Designing a small binder for the lipoprotein Blc

How does a small protein grip a surface where greasy side chains lie beside charged groups and exposed backbone? Covering the grease can favor binding, but polar groups stripped of water need new partners. That is the problem posed by this site on Blc, an outer membrane lipoprotein from Alysiella.

The target sequence is: MKIPKNTLLSCLLSLMIAPSFAQTPTASAPQKPQSVQSVEKIDVARYMGTWHEIARLPLIYQEKCLGDVQAHYTLQADNTVQIINSCRQANGDVAQSVGKAWLQNQGGSQLKVSFLPKILRWLPIGRGDYWILRLDADYQTVLIGTPNRQYLWVLSRSPKLDERVLQDYLQTAREQGFDLCQLIVNP

The starting binder, 69 residues with three helices and a trailing loop, is: SMEELKEEFRERLKVLDDYLKRNPGAKVTKAIYDLIKEVIKTGQVDKLTEAVKVVNEEYFRAPLPDEDQ

Predicted starting complex, target first:
């Protein structure tokens, strides 16, 4: 997909009016918080189950998935979460990866995750951040990101998501200070 | 504590040594193994933390090249 020359300007939350011309602040005043904000609380058990990836920021390890990118979350007896990621590859096979998540806050909206090979999964250092930034009342659409704004996902219970809903969730990401110029939307 | 972390690392390295002998193609595991050894020697965790965090924050990725296929 080609990115138009003016994509950087259109990726900004507001179309900036030149300060020297207007001098008056517009409604484009900074909407970015100093830190990323997760939702206060979720029902962790209700959050479990299958989520389909709708959109994401670029990944280093994104290479061979053609479609059907999804995760399945299962709450364990010890209150950790089993994660099974899967996708369809070019050769038609389904690839799977297993991870684990630990709840970090009382509200269940900030987790630490590990996707290291099983032999290394015990390692407590460098666990990834999984922060729920938005989740609708029906638990159908979720926005997830990292507090350093390096990574972001939009997930849905359905493999397809209404474009208006997607754009509304992406607007929440922009308000949280994420740069979406390189966003990838799955077909 | 750092001392408790180093002790756990020493214990785990014994298991990893055997695993890497049986799995010579486990390049990501080997790289992390080498970084764990560096932490035991120096007490500095930054390189290990950064390498592992990349793996863990790409949580909708395909399996790593040296994961069980």
């Amino acid at each position: 997909m080609k990115i138009p020359k003016n994509t950087l300007l259109s990726c900004l939350l507001s179309l900036m009016i030149a300060p020297s011309f207007a001098q008056t602040p517009t409604a484009s005043a900074p909407q970015k918080p100093q830190s990323v904000q997760s939702v206060e609380k979720i029902d962790v058990a209700r959050y479990m189950g299958t989520w389909h990836e709708i959109a994401r920021l670029p990944l280093i390890y994104q290479e061979k998935c053609l479609g059907d990118v999804q995760a399945h979350y299962t709450l364990q007896a010890d209150n950790t979460v089993q994660i099974i990621n899967s996708c369809r590859q070019a050769n038609g096979d389904v690839a799977q990866s297993v991870g684990k998540a630990w709840l970090q806050n009382q509200g269940g909206s900030q987790l630490k995750v590990s996707f290291l090979p099983k032999i290394l999964r015990w390692l407590p250092i460098g666990r990834g951040d999984y922060w729920i930034l938005r989740l609708d009342a029906d638990y159908q659409t979720v926005l997830i990101g990292t507090p350093n704004r390096q990574y972001l996902w939009v997930l849905s219970r359905s493999p397809k998501l209404d474009e208006r809903v997607l754009q509304d969730y992406l607007q929440t990401a922009r308000e949280q200070g994420f740069d979406l110029c390189q966003l990838i939307v799955n077909p | 504590s750092m001392e408790e972390l180093k002790e756990e690392f020493r214990e785990r390295l014994k298991v990893l040594d055997d695993y890497l002998k049986r799995n010579p193609g486990a390049k990501v595991t080997k790289a992390i193994y080498d970084l764990i050894k560096e932490v035991i020697k120096t007490g500095q965790v930054d390189k290990l933390t950064e390498a592992v965090k990349v793996v863990n924050e790409e949580y909708f990725r395909a399996p790593l090249p040296d994961e069980d296929q």

Every structure and binding outcome here is a computed prediction, with nothing measured. Each round mutates the incumbent, the best design so far. Mutations come in pairs, so an outcome belongs to both together.

What happens with L35Y in the binder's second helix and F60E in its loop? The pair is predicted to be severely damaging, and no reliable pose emerges. Binder L35 has no consistent target contact, while F60 rests on target W153. Replacing that ring with a charge plausibly costs a nonpolar contact, though the larger tyrosine could also disturb the binder's fold.

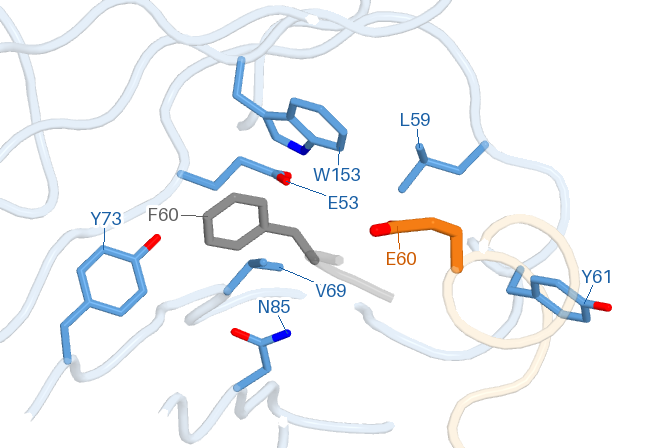
F60E overlaid on the earlier pose near target L59, Y61 and W153, with the old side chain gray, the new one orange and target residues blue. Each close-up shows one of several predicted models, with close polar atoms joined by dashes; some don't hold up in repeat predictions, and the text doesn't count them.

How about R12M in the first helix and R61N in the loop? These mutations are predicted to be strongly damaging. Methionine keeps arginine's contact with target W122, while binder position 61 trades target Y61 for V69. Binder F9 and I36 lose W122, and T49 loses target I125, suggesting a looser hold on the hydrophobic patch.

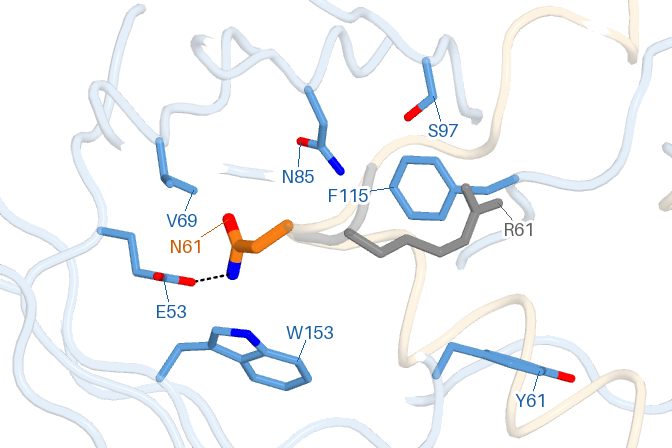
R61N beside target Y61, V69 and N85.

And F9K in the first helix, with R61W? The result is predicted to be very damaging, leaving the binder's placement uncertain. Binder F9 ordinarily lies against target W122 and L123, greasy partners ill suited to lysine's charge. Tryptophan may also fit poorly where binder R61 meets target Y61.

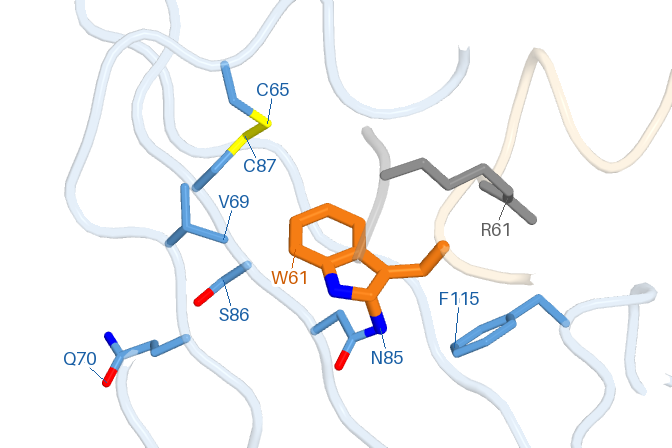
R61W overlaid on the earlier pose near target V69, N85 and F115.

What follows from E58Q in the third helix and P63D in the loop? This combination is predicted to be advantageous, and it becomes the incumbent. Glutamine keeps glutamate's packing against target Y61, without the charge. Binder position 63 leaves target A95 and Q96 and only grazes K64. Neutralizing position 58 may help, but the contacts offer no clear explanation.

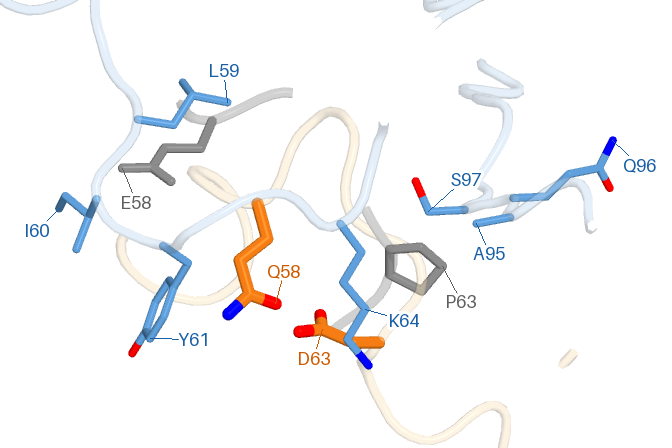
P63D and E58Q with target Y61, K64, A95 and Q96.

Where do the loop mutations R61K and D68L lead? They are predicted to be heavily damaging, and the model cannot settle on a pose. In the incumbent, binder R61 touches target Q62 and E63, and D68 touches target P117. Lysine keeps the positive charge but has less reach and hydrogen-bonding capacity, while leucine makes a polar tail greasier. Either could matter.

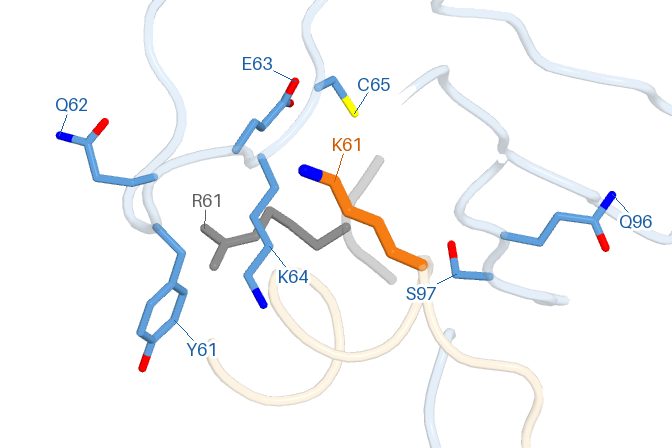
R61K overlaid on the earlier pose near target Q62, E63 and K64.

What of F60M and A62N, also in the loop? Together they are predicted to be advantageous, and both are carried forward. Where phenylalanine meets only target W153, methionine also reaches L59 and F115, perhaps because its flexible chain fits between them. Asparagine retains alanine's contacts with target A95 and Q96 and adds a hydrogen bond to the S97 backbone. Nonpolar packing and polar pairing thus grow together.

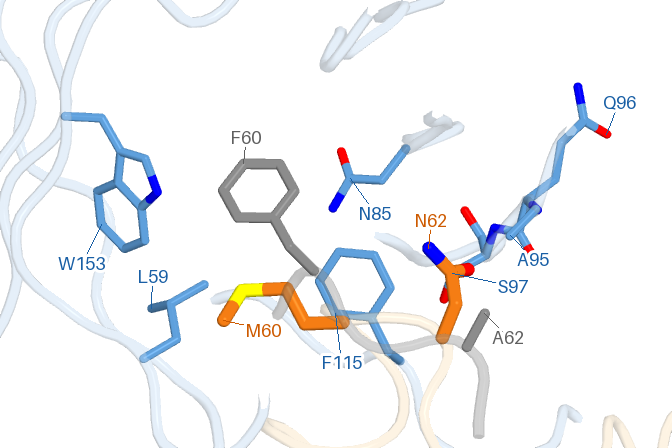
F60M and A62N near target L59, S97, F115 and W153, with the old binder overlaid on the new pose.

How does the design respond to Y19L in the first helix and I32P in the second? The change is predicted to be severely damaging, with no dependable complex. Binder Y19 normally covers target I119, and I32 covers L120. Proline lacks the backbone hydrogen that a helix needs, so it may distort the fold, although the shorter leucine could contribute.

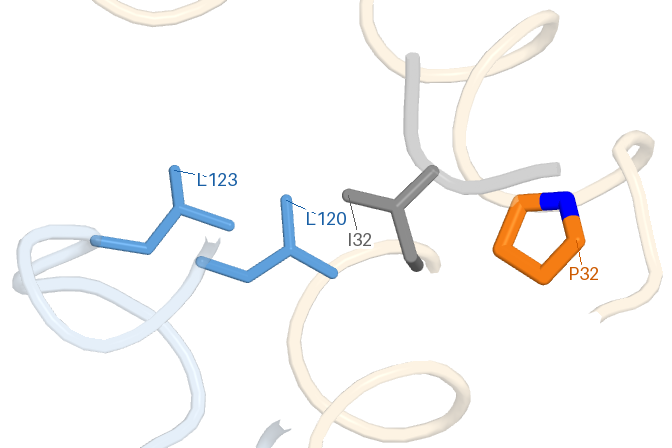
I32P overlaid on the earlier pose beside target L120 and L123.

Now take R12Q with N56L, in the third helix: what results? This pair is predicted to be strongly damaging, and its pose is unresolved. Binder N56 hydrogen-bonds to the backbone of target V113 and F115, which a leucine side chain cannot do. Those backbone groups might be left without partners. Glutamine also shortens the binder side chain lying on target W122.

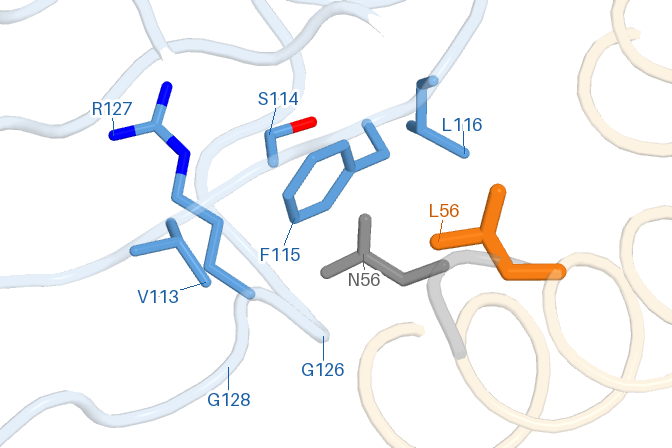
N56L overlaid on the earlier pose near target V113, S114 and F115.

What comes of V55I in the third helix, alongside R61E? The mutations are predicted to be damaging. Isoleucine, like valine, packs against target L116. Glutamate keeps arginine's contact with target L59, adds Y61 and Q62, and forms a salt bridge with target R56. Binder N56 switches a backbone bond from target V113 to G126. These contacts do not explain the decline, and they show that a new salt bridge is no guarantee of improvement.

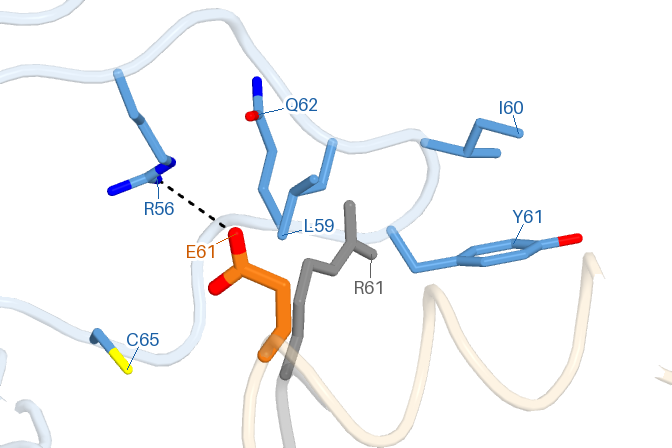
R61E with target R56, L59, Y61 and Q62.

What if T29A in the second helix accompanies D68R in the tail? That is predicted to be damaging. Binder T29 packs against target I119 and L120, whereas alanine just brushes L120. Binder D68 by now touches target P117, bonds to the K118 backbone and forms a salt bridge with R121; arginine holds no lasting contact. Reduced packing and charge repulsion are both plausible causes.

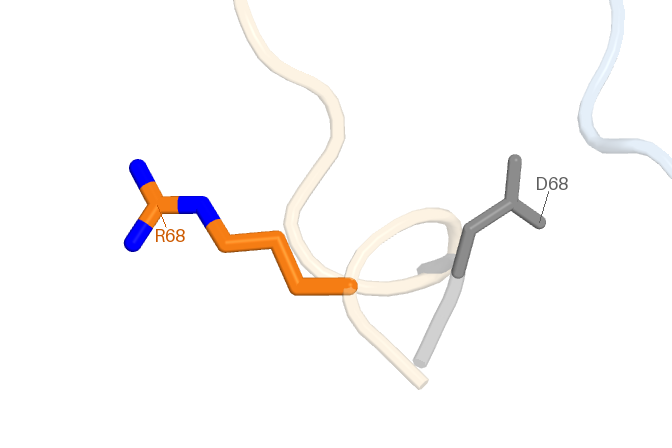
D68R, with the old binder overlaid on the new pose and no target residue close enough to draw.

How do M60V and E67I fare in the loop? They are predicted to be very damaging. The pose shifts, and valine gives up methionine's packing on target L59, F115 and W153, making a main-chain hydrogen bond to S97 instead. Its short, branched side chain probably cannot span that cluster. Isoleucine also loses the contact that binder E67 makes with target P117.

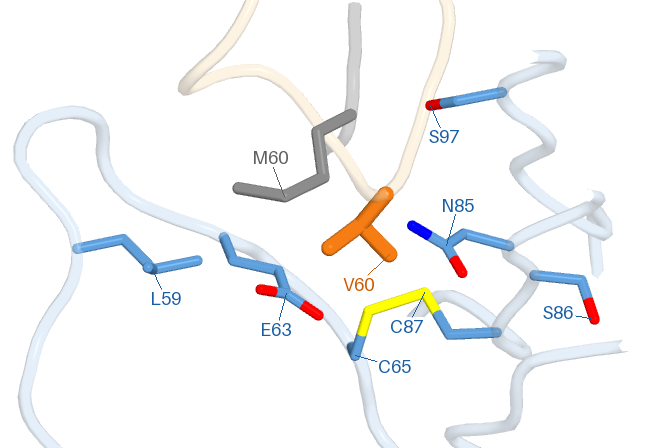
M60V near target L59, N85 and S97, with the old binder overlaid on the new pose.

And the loop mutations D63P and D66E? The pair is predicted to be advantageous and gives a new incumbent. The restored proline skims target Q96, where aspartate skims Y61, Q62 and K64, and neither acid at binder position 66 has a steady partner. Elsewhere, binder V28, L48 and V52 gain target P117, L123 and I125 respectively, though N56 loses V113 and S114. The effect is probably indirect, perhaps through loop shape. Proline's return also suggests that its earlier removal was not the source of that round's gain.

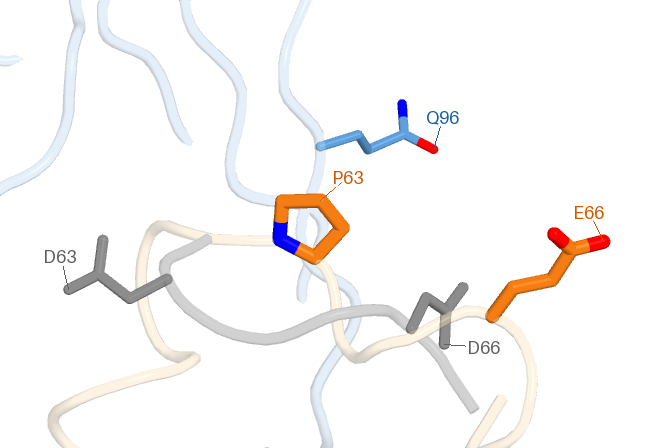
D63P and D66E with target Q96, the old binder overlaid on the new pose.

What about Y59F, ending the third helix, with R61H? These are predicted to be tolerated, with little net change, so the incumbent stays. Binder position 59 bonds to target S97 through its main chain, which needs no tyrosine hydroxyl. Binder R61 now forms salt bridges with target E53 and E63 but lies near the like-charged R56. Histidine instead hydrogen-bonds to target Q62 and touches N85, so those bridges appear replaceable. Binder M60 also loses target W153.

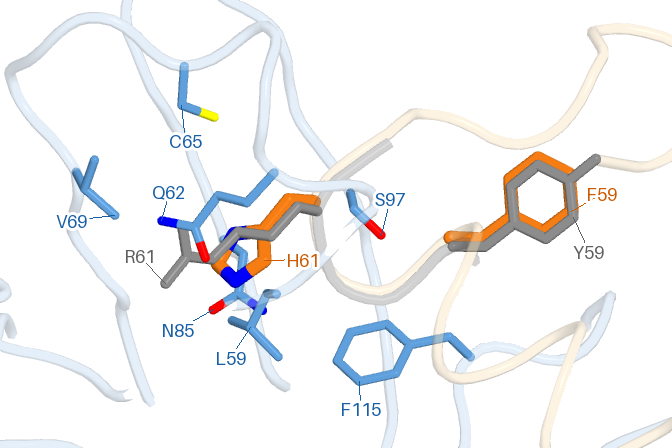
R61H and Y59F near target Q62, N85 and S97.

What happens with Y19R and the second-helix mutation V28I? They are predicted to be tolerated, without displacing the incumbent. Arginine takes over tyrosine's contact with target I119, presumably using its hydrocarbon stem, and isoleucine packs against P117 as valine does. Binder V15 also reaches target I119, so the patch stays covered.

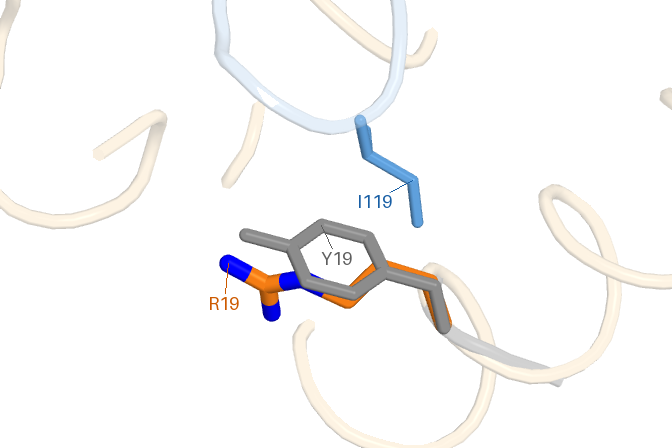
Y19R beside target I119.

Where do V52I in the third helix and M60N take the design? This change is predicted to be heavily damaging. Isoleucine adds target L123 to valine's contacts with L116, I125 and G126, but binder L48 loses L123 and T49 loses I125, possibly through crowding. Asparagine hydrogen-bonds to target N85 and keeps F115, yet drops methionine's contact with W153. A short polar group may suit this aromatic neighborhood poorly.

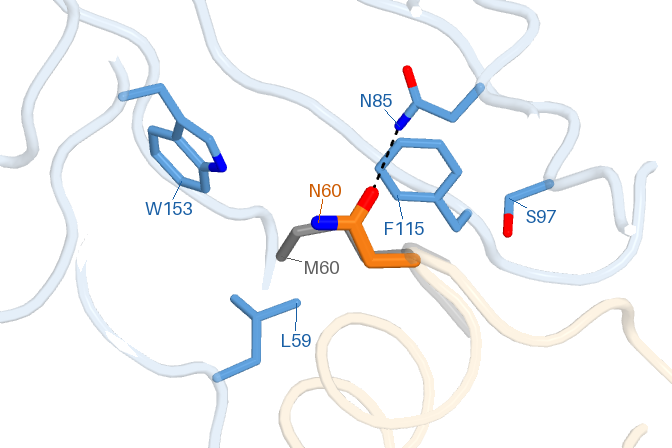
M60N near target N85, F115 and W153.

How do R12E and M60F play out? The combination is predicted to be strongly damaging. Glutamate keeps arginine's packing on target W122 and adds a hydrogen bond. Phenylalanine retains target W153 but loses F115 and methionine's main-chain bond to N85, while binder T49 and V52 lose target I125. This fits a preference for methionine at position 60, though R12E may share the responsibility.

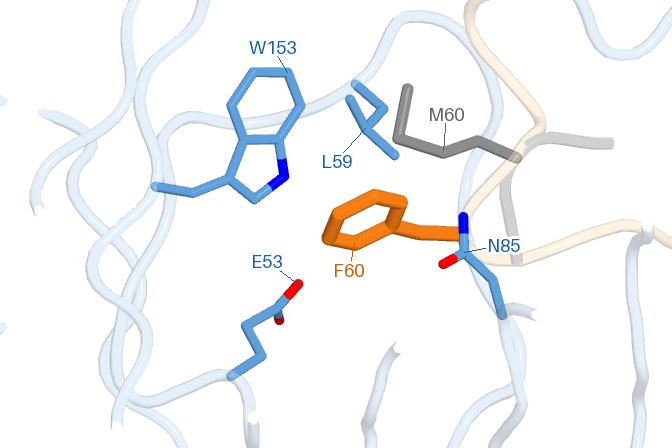
M60F near target L59, N85 and W153, with the old binder overlaid on the new pose.

The best design overall comes from the D63P and D66E round. It differs from the start by E58Q, F60M, A62N and D66E, has a confidently modelled interface, and is predicted to be greatly improved.

Its sequence is: SMEELKEEFRERLKVLDDYLKRNPGAKVTKAIYDLIKEVIKTGQVDKLTEAVKVVNEQYMRNPLPEEDQ

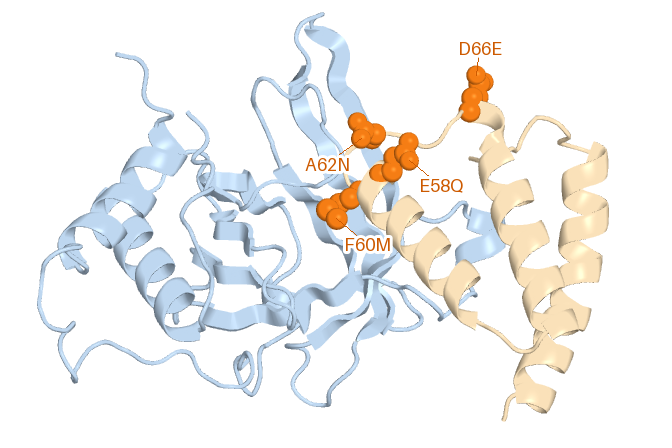
The whole final complex, with the target pale blue, the binder pale orange and side chains that differ from the start as orange spheres.

So what does this target want? The predictions favor nonpolar cover over target L116, P117, I119, L120, W122, L123 and I125, supplied by binder F9, L16, V28, I32, I36, L48, V52 and V55, with help from R12, T29 and T49. Position 19 accepts tyrosine or arginine. They also favor an amide at binder position 56 to pair with the target backbone around F115, and flexible methionine at 60 against target F115 and W153. Glutamine at binder position 58 and asparagine at 62 belong to favorable pairs, while 61 fares best as arginine or histidine.

The modelled results discourage charge at binder position 9, proline within the second helix, a greasy residue at 56, short or charged residues at 60, and giving up R12 or the acidic D68. Because no mutation is tested alone, each of these preferences remains an inference.